Designing a small helical binder against a bacterial MoaD-related domain

The target is the molybdopterin cofactor biosynthesis MoaD-related C-terminal domain-containing protein from Bacteria. The binder is a minibinder of 69 residues. All structures and binding outcomes described here are computed; nothing has been measured.

Target sequence: MIETITRELRGLPEWVLREYFTKLGGLPQPDGSYAGDGWQARLIQQPDLKRGGMTFCVYRLEFSGEQDVLRVVWPQFELKILRPGG
Starting design: MGELVRYVYEGVKEVSPEAADMFEKLYDDWDEDDEDELVRLFLNYNWQEGNRRMAELITRKWYEFKANQ

The starting design lays three of its helices, and the loop between two of them, on the target. Helix 2 places M22, K25, L26 and D29 along the target strands around R51, G52, M54 and F56. In the loop that follows, D31 forms a salt bridge with the target's R51, and E32 forms one with R10. Helix 3 crosses the middle of the site. Its E37 pairs with R10, L41 lies between R10 and F56, F42 and Y45 cover M54, and N44 and Q48 reach the target loop at G11 and P13. R40 and L43 face the target's C-terminal end, where helix 4 adds W62 against P84 and Y63 against R83. The target surface is therefore mixed: arginines that invite negative charge, greasy side chains that invite greasy partners, and loops rich in glycine and proline.

1. The first candidate carries L43I + W62Y, one replacement on helix 3 and one on helix 4. In the starting design both L43 and W62 rest against the target's P84. The pair is a much poorer predicted binder, so the starting design stays the best design so far. The model no longer places the binder reliably, which leaves no new contacts to read. A likely factor is lost greasy surface at P84, since tyrosine is smaller and more polar than tryptophan, but the two replacements cannot be separated.

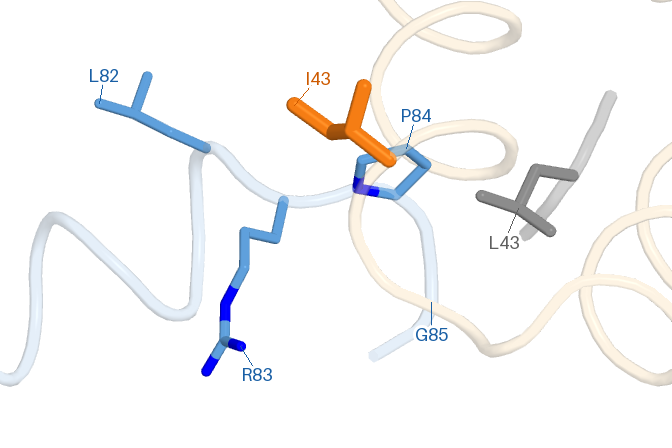
L43I beside the target's R83, P84 and G85, with the old side chain in gray, the new one in orange and the target's residues in blue. Here and below, any dashes link polar atoms that lie close in one sampled model; the text counts only contacts that most of the models share.

2. The next candidate is K25P + Y63F. K25, on helix 2, lies against the target's G52, and Y63, on helix 4, covers R83. Predicted affinity falls, and neither replacement is kept. Yet P25 still touches G52, F63 still covers R83, and the binder's E32 even gains a salt bridge with R51. The contacts do not explain the loss. Proline fits poorly inside a helix, which may be part of the cost.

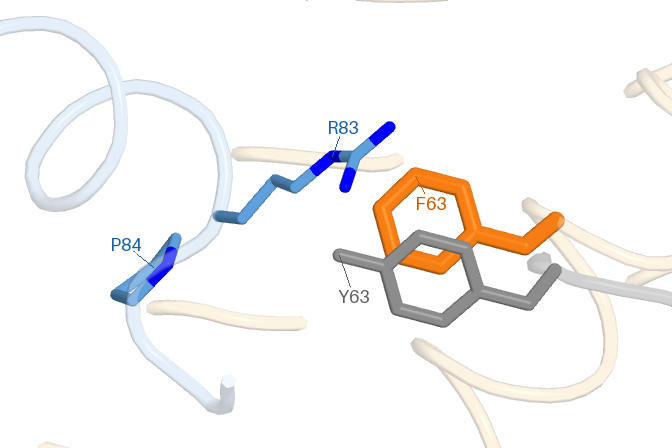
Y63F beside the target's R83 and P84.

3. Here a single replacement, L26K, is made in the middle of helix 2. L26 nestles between the target's R51 and F56. With lysine in its place, computed binding goes down sharply, and the leucine is retained. The binder can no longer be positioned with confidence. The probable reason is charge: lysine brings a positive group next to the positive R51 and gives up leucine's greasy contact with F56.

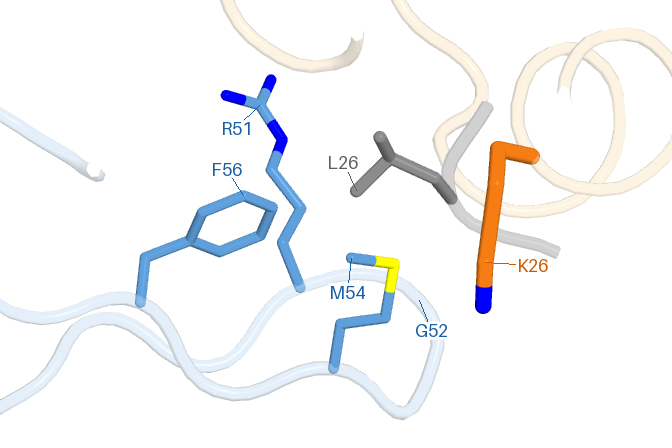
L26K near the target's R51, G52, M54 and F56.

4. Q48F changes a residue near the end of helix 3. Q48 is polar and touches only P13, in a target loop. The phenylalanine version is predicted to bind more tightly, and it becomes the best design so far. F48 reaches L12, P13, W15, V16 and P84, a largely greasy group, and elsewhere the backbone of D29 gains a hydrogen bond to R51. The gain probably comes from an aromatic ring suiting this nonpolar pocket better than a polar amide does.

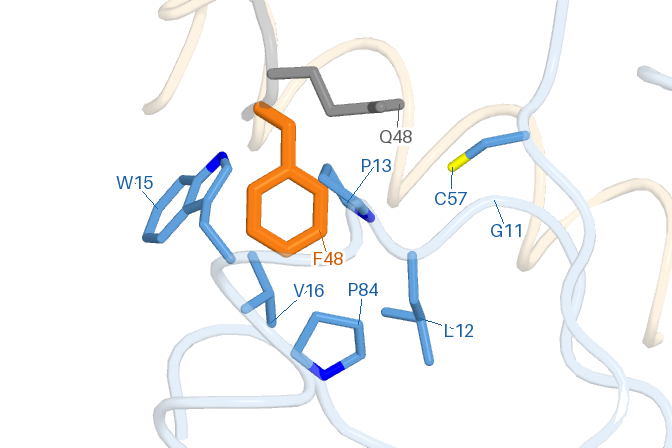
Q48F at the target pocket formed by L12, P13, W15, V16 and P84.

5. With F48 now in place, K25R + L41M is tried. K25 lies on the target's G52, while L41, on helix 3, fills the space beside R10 and F56. This candidate is a poorer predicted binder, and both original residues remain. R25 only grazes G52. M41 keeps R10 and F56 and adds G11, so the contacts at that position do not account for the drop. The weaker hold on G52 may contribute, though the pair leaves the blame unassigned.

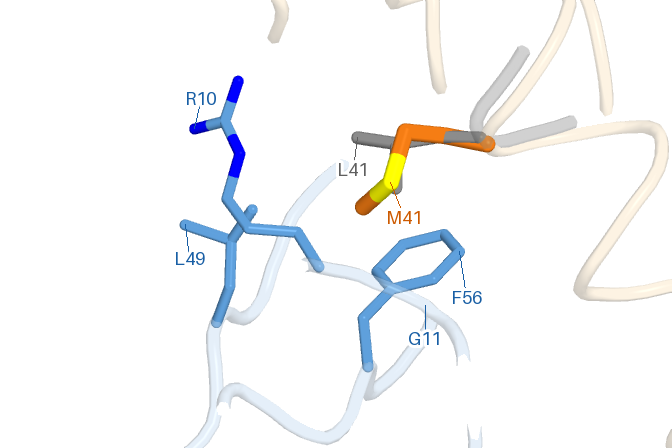
L41M beside the target's R10, G11 and F56.

6. D29N + F42V follows. D29 is the busiest residue on helix 2: its backbone hydrogen-bonds to the target's R51, its side chain hydrogen-bonds to the backbone of G52, and it lies against both. F42, on helix 3, covers M54. The combination is computed to be strongly unfavorable and is set aside. N29 keeps only its contact with G52, V42 has no lasting contact, and the binder's W30 and Y45 lose their holds on R51 and M54. Asparagine lacks the negative charge that suits R51, and valine is much smaller than phenylalanine. Either change could matter here.

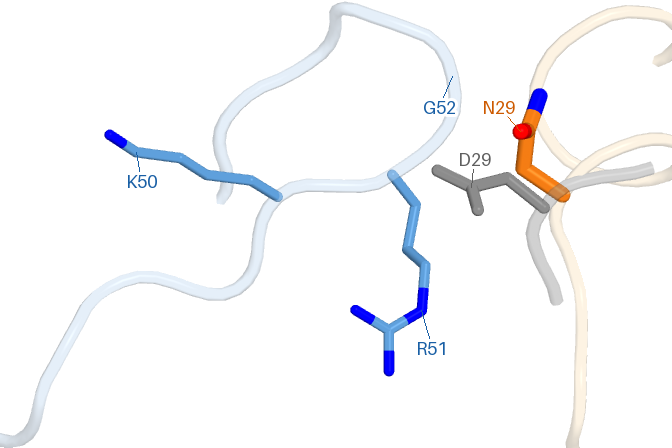
D29N near the target's R51 and G52.

7. R40S tests helix 3 where it faces the target's C-terminal end. R40 makes only light contact with I81 and L82. Even so, the serine version is predicted to bind more weakly, and R40 stays. S40 has no steady contact with the target. Serine is probably too short to reach across, but the contact given up is so slight that it explains the result only in part.

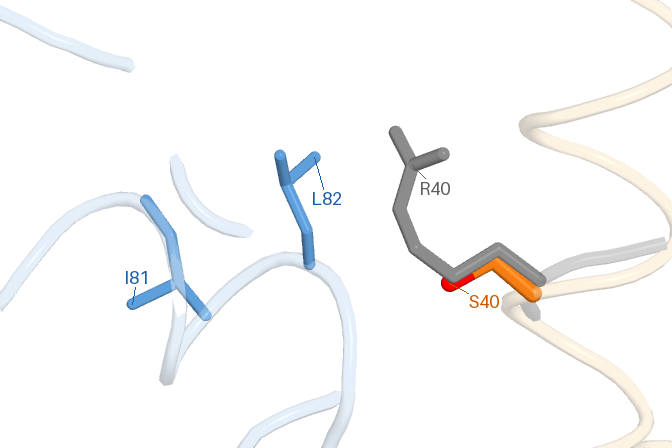
R40S facing the target's I81 and L82.

8. Two positions already seen return together in L26H + R40E. L26 sits against the target's R51 and F56, and R40 brushes I81 and L82. Predicted affinity falls by a large margin, so neither replacement is carried forward. As with L26K, the binder loses a dependable placement. Histidine is more polar than leucine, which may again suit the greasy side of this spot poorly, but the charge reversal at position 40 could be just as responsible.

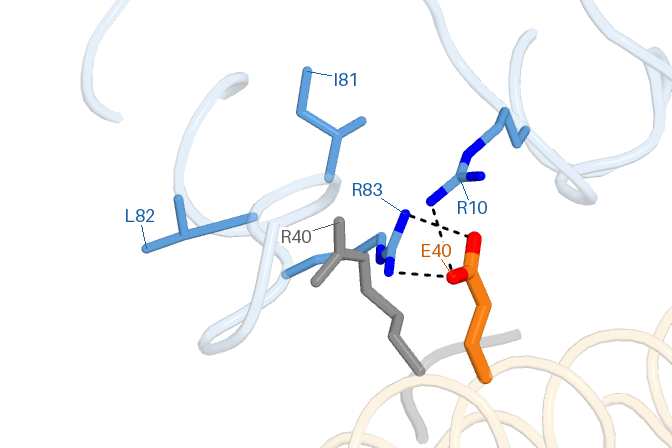
R40E near the target's I81, L82 and R83.

9. N44D swaps an amide for an acid on helix 3. In the best design so far, N44 lies against the target's P84. Computed binding is essentially unchanged, so N44 is kept. D44 hovers loosely near G11, L12, P84 and G85, and the neighboring Y45 loses its contact with F56. The new negative charge finds no positive partner among those residues, which may be why it brings no benefit.

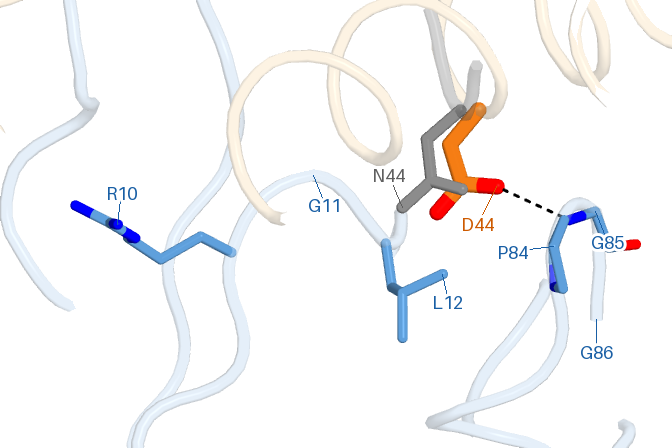
N44D beside the target's G11, L12, P84 and G85.

10. L26Y + R40K revisits the same two positions with different chemistry. L26 still fills the space by R51 and F56, and R40 still makes light contact with I81 and L82. The pair is predicted to bind more weakly, and it is not adopted. On paper the contacts look richer: Y26 touches R51, M54 and F56, while the side chain of K40 hydrogen-bonds to the backbone of I81 and lies against L82. K25, however, loses G52. The larger tyrosine may crowd its surroundings, but the contacts alone do not settle the matter.

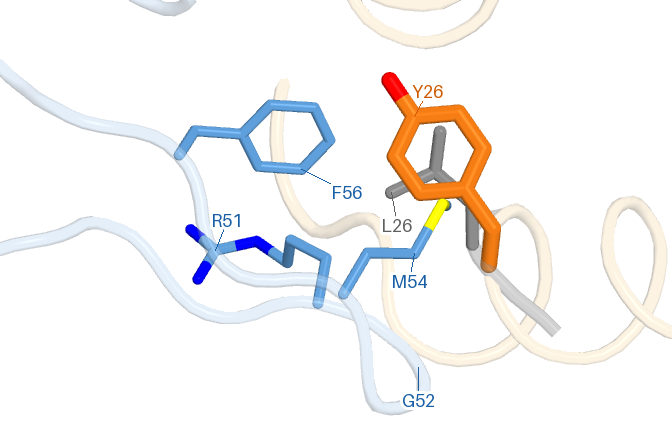
L26Y among the target's R51, M54 and F56.

11. The next candidate, E37P + R40Q, alters two residues on the same helix. E37 forms a salt bridge with the target's R10 and lies along it, and R40 touches I81 and L82 lightly. The result is a far poorer predicted binder, and both replacements are dropped. The binder settles in a different pose, in which neither P37 nor Q40 keeps a steady contact. Proline cannot carry the negative charge that pairs with R10, and it tends to disrupt a helix. That makes it the likelier culprit, though Q40 is not cleared.

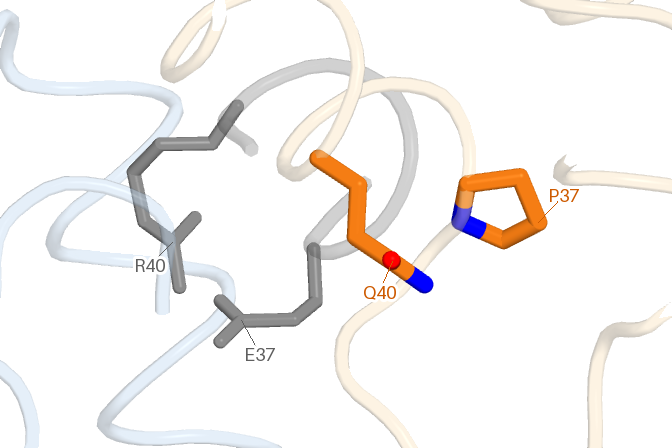
E37P and R40Q, with the old binder laid onto the new pose, where no target residue is close enough to be drawn.

12. L26A + D31N trims one contact and neutralizes another. L26 touches the target's R51 and F56, and D31, in the loop after helix 2, makes a salt bridge with R51. Predicted affinity holds level, and the best design so far is left as it was. A26 still touches R51 but no longer F56, while N31 replaces the salt bridge with a hydrogen bond to R51. Alanine is small but still nonpolar, and asparagine is still polar, which may be why the pair is tolerated.

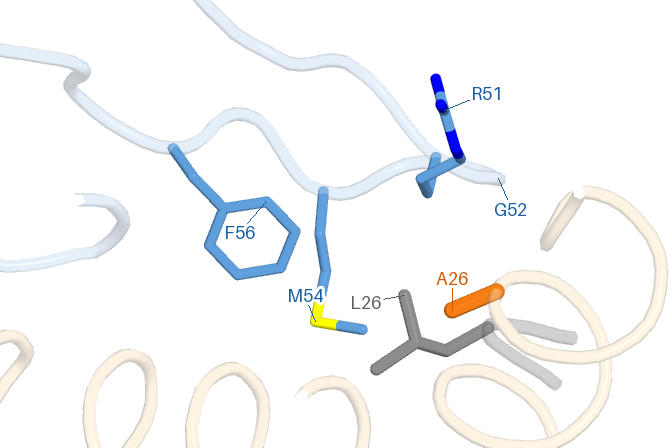
L26A near the target's R51 and F56.

13. D29E lengthens the acid on helix 2 while keeping its charge. D29 contacts R51 and G52, with its backbone bonded to the first and its side chain to the backbone of the second. The glutamate version is predicted to bind about as well, so aspartate stays. E29 reproduces every one of those contacts, and the only loss is W30's touch on R51. Keeping the negative charge beside R51 is a plausible reason for the even result.

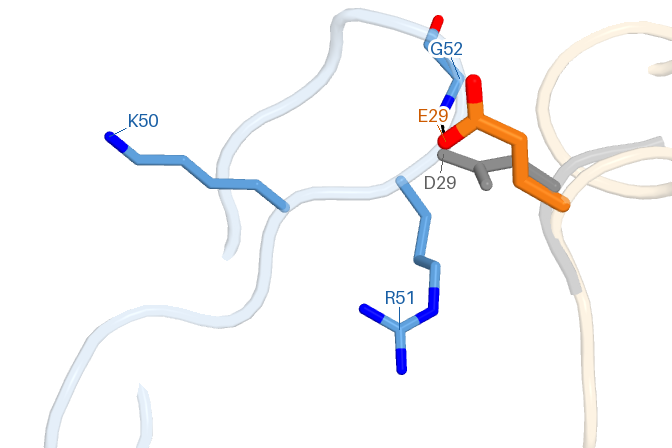
D29E beside the target's R51 and G52.

14. R40L + L43Y changes two helix 3 residues at the target's C-terminal end. R40 makes its usual light contact with I81 and L82, and L43 has had no steady contact since F48 arrived. Together they are computed to be favorable, and both are carried forward. L40 lies against L82, R83 and P84. Y43 covers P84 and G85, and its side chain hydrogen-bonds to the backbone of G85. T59 and W62, on helix 4, also reach P84. Against this, E37 keeps its salt bridge but no longer lies along R10, W47 leaves G85, and F48 leaves L12. Greasy and aromatic side chains probably suit this proline-containing stretch, but the credit belongs to the pair.

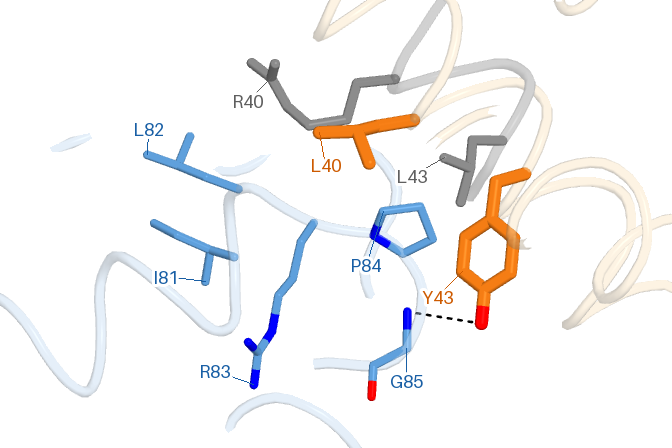
R40L and L43Y against the target's L82, R83, P84 and G85.

15. E37V + F48L is built on that new best design. E37 holds its salt bridge with the target's R10, and F48 fills the pocket of P13, W15 and V16. Computed binding neither rises nor falls appreciably, and both original residues stay. V37 touches nothing steadily, and L48 keeps only P13. The pose shifts so that L40 loses all its contacts, while W30 reaches R10 and L49, and D36 forms a salt bridge with R10. The new pairing with R10 may offset the one that was lost.

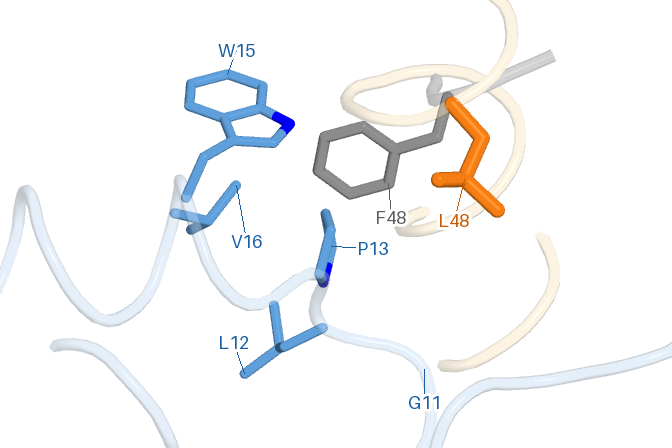
F48L in the target pocket of P13, W15 and V16.

16. R52E + T59S makes two replacements on helix 4. R52 has no steady contact with the target, and T59 lies against P84. The candidate is a better predicted binder, so both replacements are kept and it becomes the best design so far. Even so, E52 still touches nothing steadily, and S59 sits on P84 just as T59 did. The contacts do not explain the gain. Swapping a positive charge for a negative one may suit a target site rich in arginine, but this is only a guess, and the two changes were never separated.

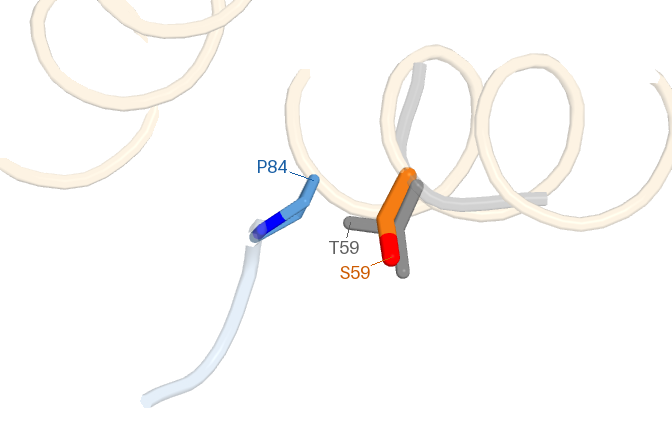
T59S beside the target's P84.

17. L41E + F48W pairs a new charge with a larger ring, both on helix 3. L41 rests against the target's R10 and F56, and F48 occupies the pocket of P13, W15 and V16. The pair is predicted to bind far more weakly, and neither is retained. No trustworthy placement remains. Glutamate gives up leucine's greasy match to F56, and tryptophan may be too large for the pocket, but the result does not say which matters more.

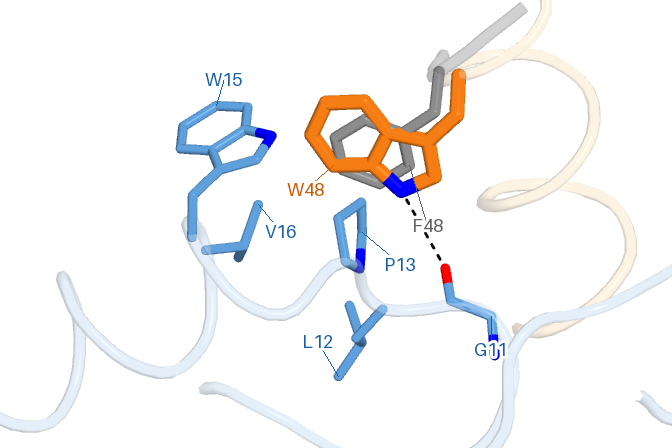
F48W at the target pocket of P13, W15 and V16.

18. L40W enlarges a residue that arrived with R40L + L43Y. L40 lies against the target's L82, R83 and P84. With tryptophan there, predicted affinity drops steeply, and L40 remains. W40 holds on to P84 only, W62 loses its contact with P84, and Y63 loses both its contact with P84 and its hydrogen bond to that residue's backbone. The likely reason is size: the bulky ring seems to crowd out helix 4.

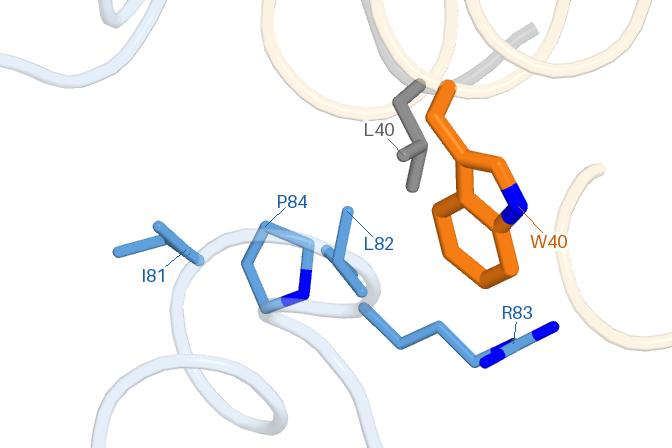
L40W near the target's L82, R83 and P84.

The overall best is the starting design with Q48F + R40L + L43Y + R52E + T59S. It is a far better predicted binder than the starting design, though whether it binds in reality is unknown.

Final design: MGELVRYVYEGVKEVSPEAADMFEKLYDDWDEDDEDELVLLFYNYNWFEGNERMAELISRKWYEFKANQ

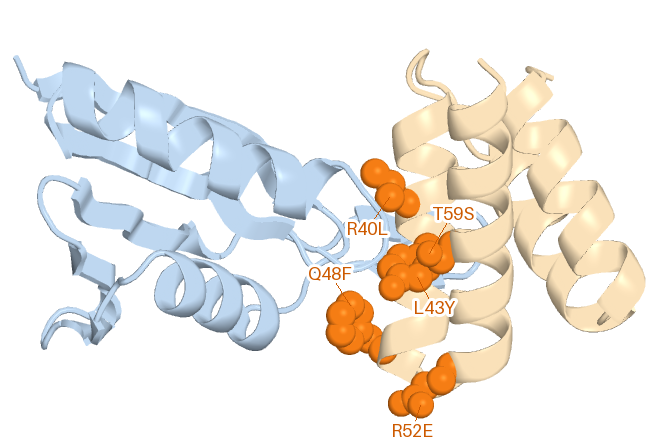
The whole final complex, with the target in pale blue, the binder in pale orange and the side chains that differ from the start shown as orange spheres.

What this target wants from a binder

The predictions favor an aromatic side chain at binder position 48, where phenylalanine fills the target pocket of P13, W15 and V16. Leucine came out level there when paired with E37V, and tryptophan appeared only in a failed pair, so phenylalanine is a good choice rather than a proven optimum.

At the target's C-terminal end, they favor leucine at 40 together with tyrosine at 43, next to W62, S59 and Y63 on helix 4. Position 40 is sensitive: serine and tryptophan each do worse on their own, one probably too small and the other too large. It is safest to leave W62 alone, since its only replacement came in a pair that fared badly.

Around R51 and G52, the predictions favor an acid at 29. Glutamate does as well as aspartate, whereas asparagine was part of a strongly unfavorable pair. Position 26 should stay nonpolar: lysine alone is very costly, while alanine is tolerated alongside D31N. That same pair suggests that the salt bridge from D31 can be softened to a hydrogen bond.

R10 attracts negative charge from E32 and E37, although E37 may be replaceable if another acid takes over. L41, between R10 and F56, and F42, on M54, are best kept greasy, though their replacements were tested only in pairs. Finally, the predictions advise against adding positive charge beside the target's arginines, proline within the binding helices, and oversized rings where helices 3 and 4 meet the C-terminal end.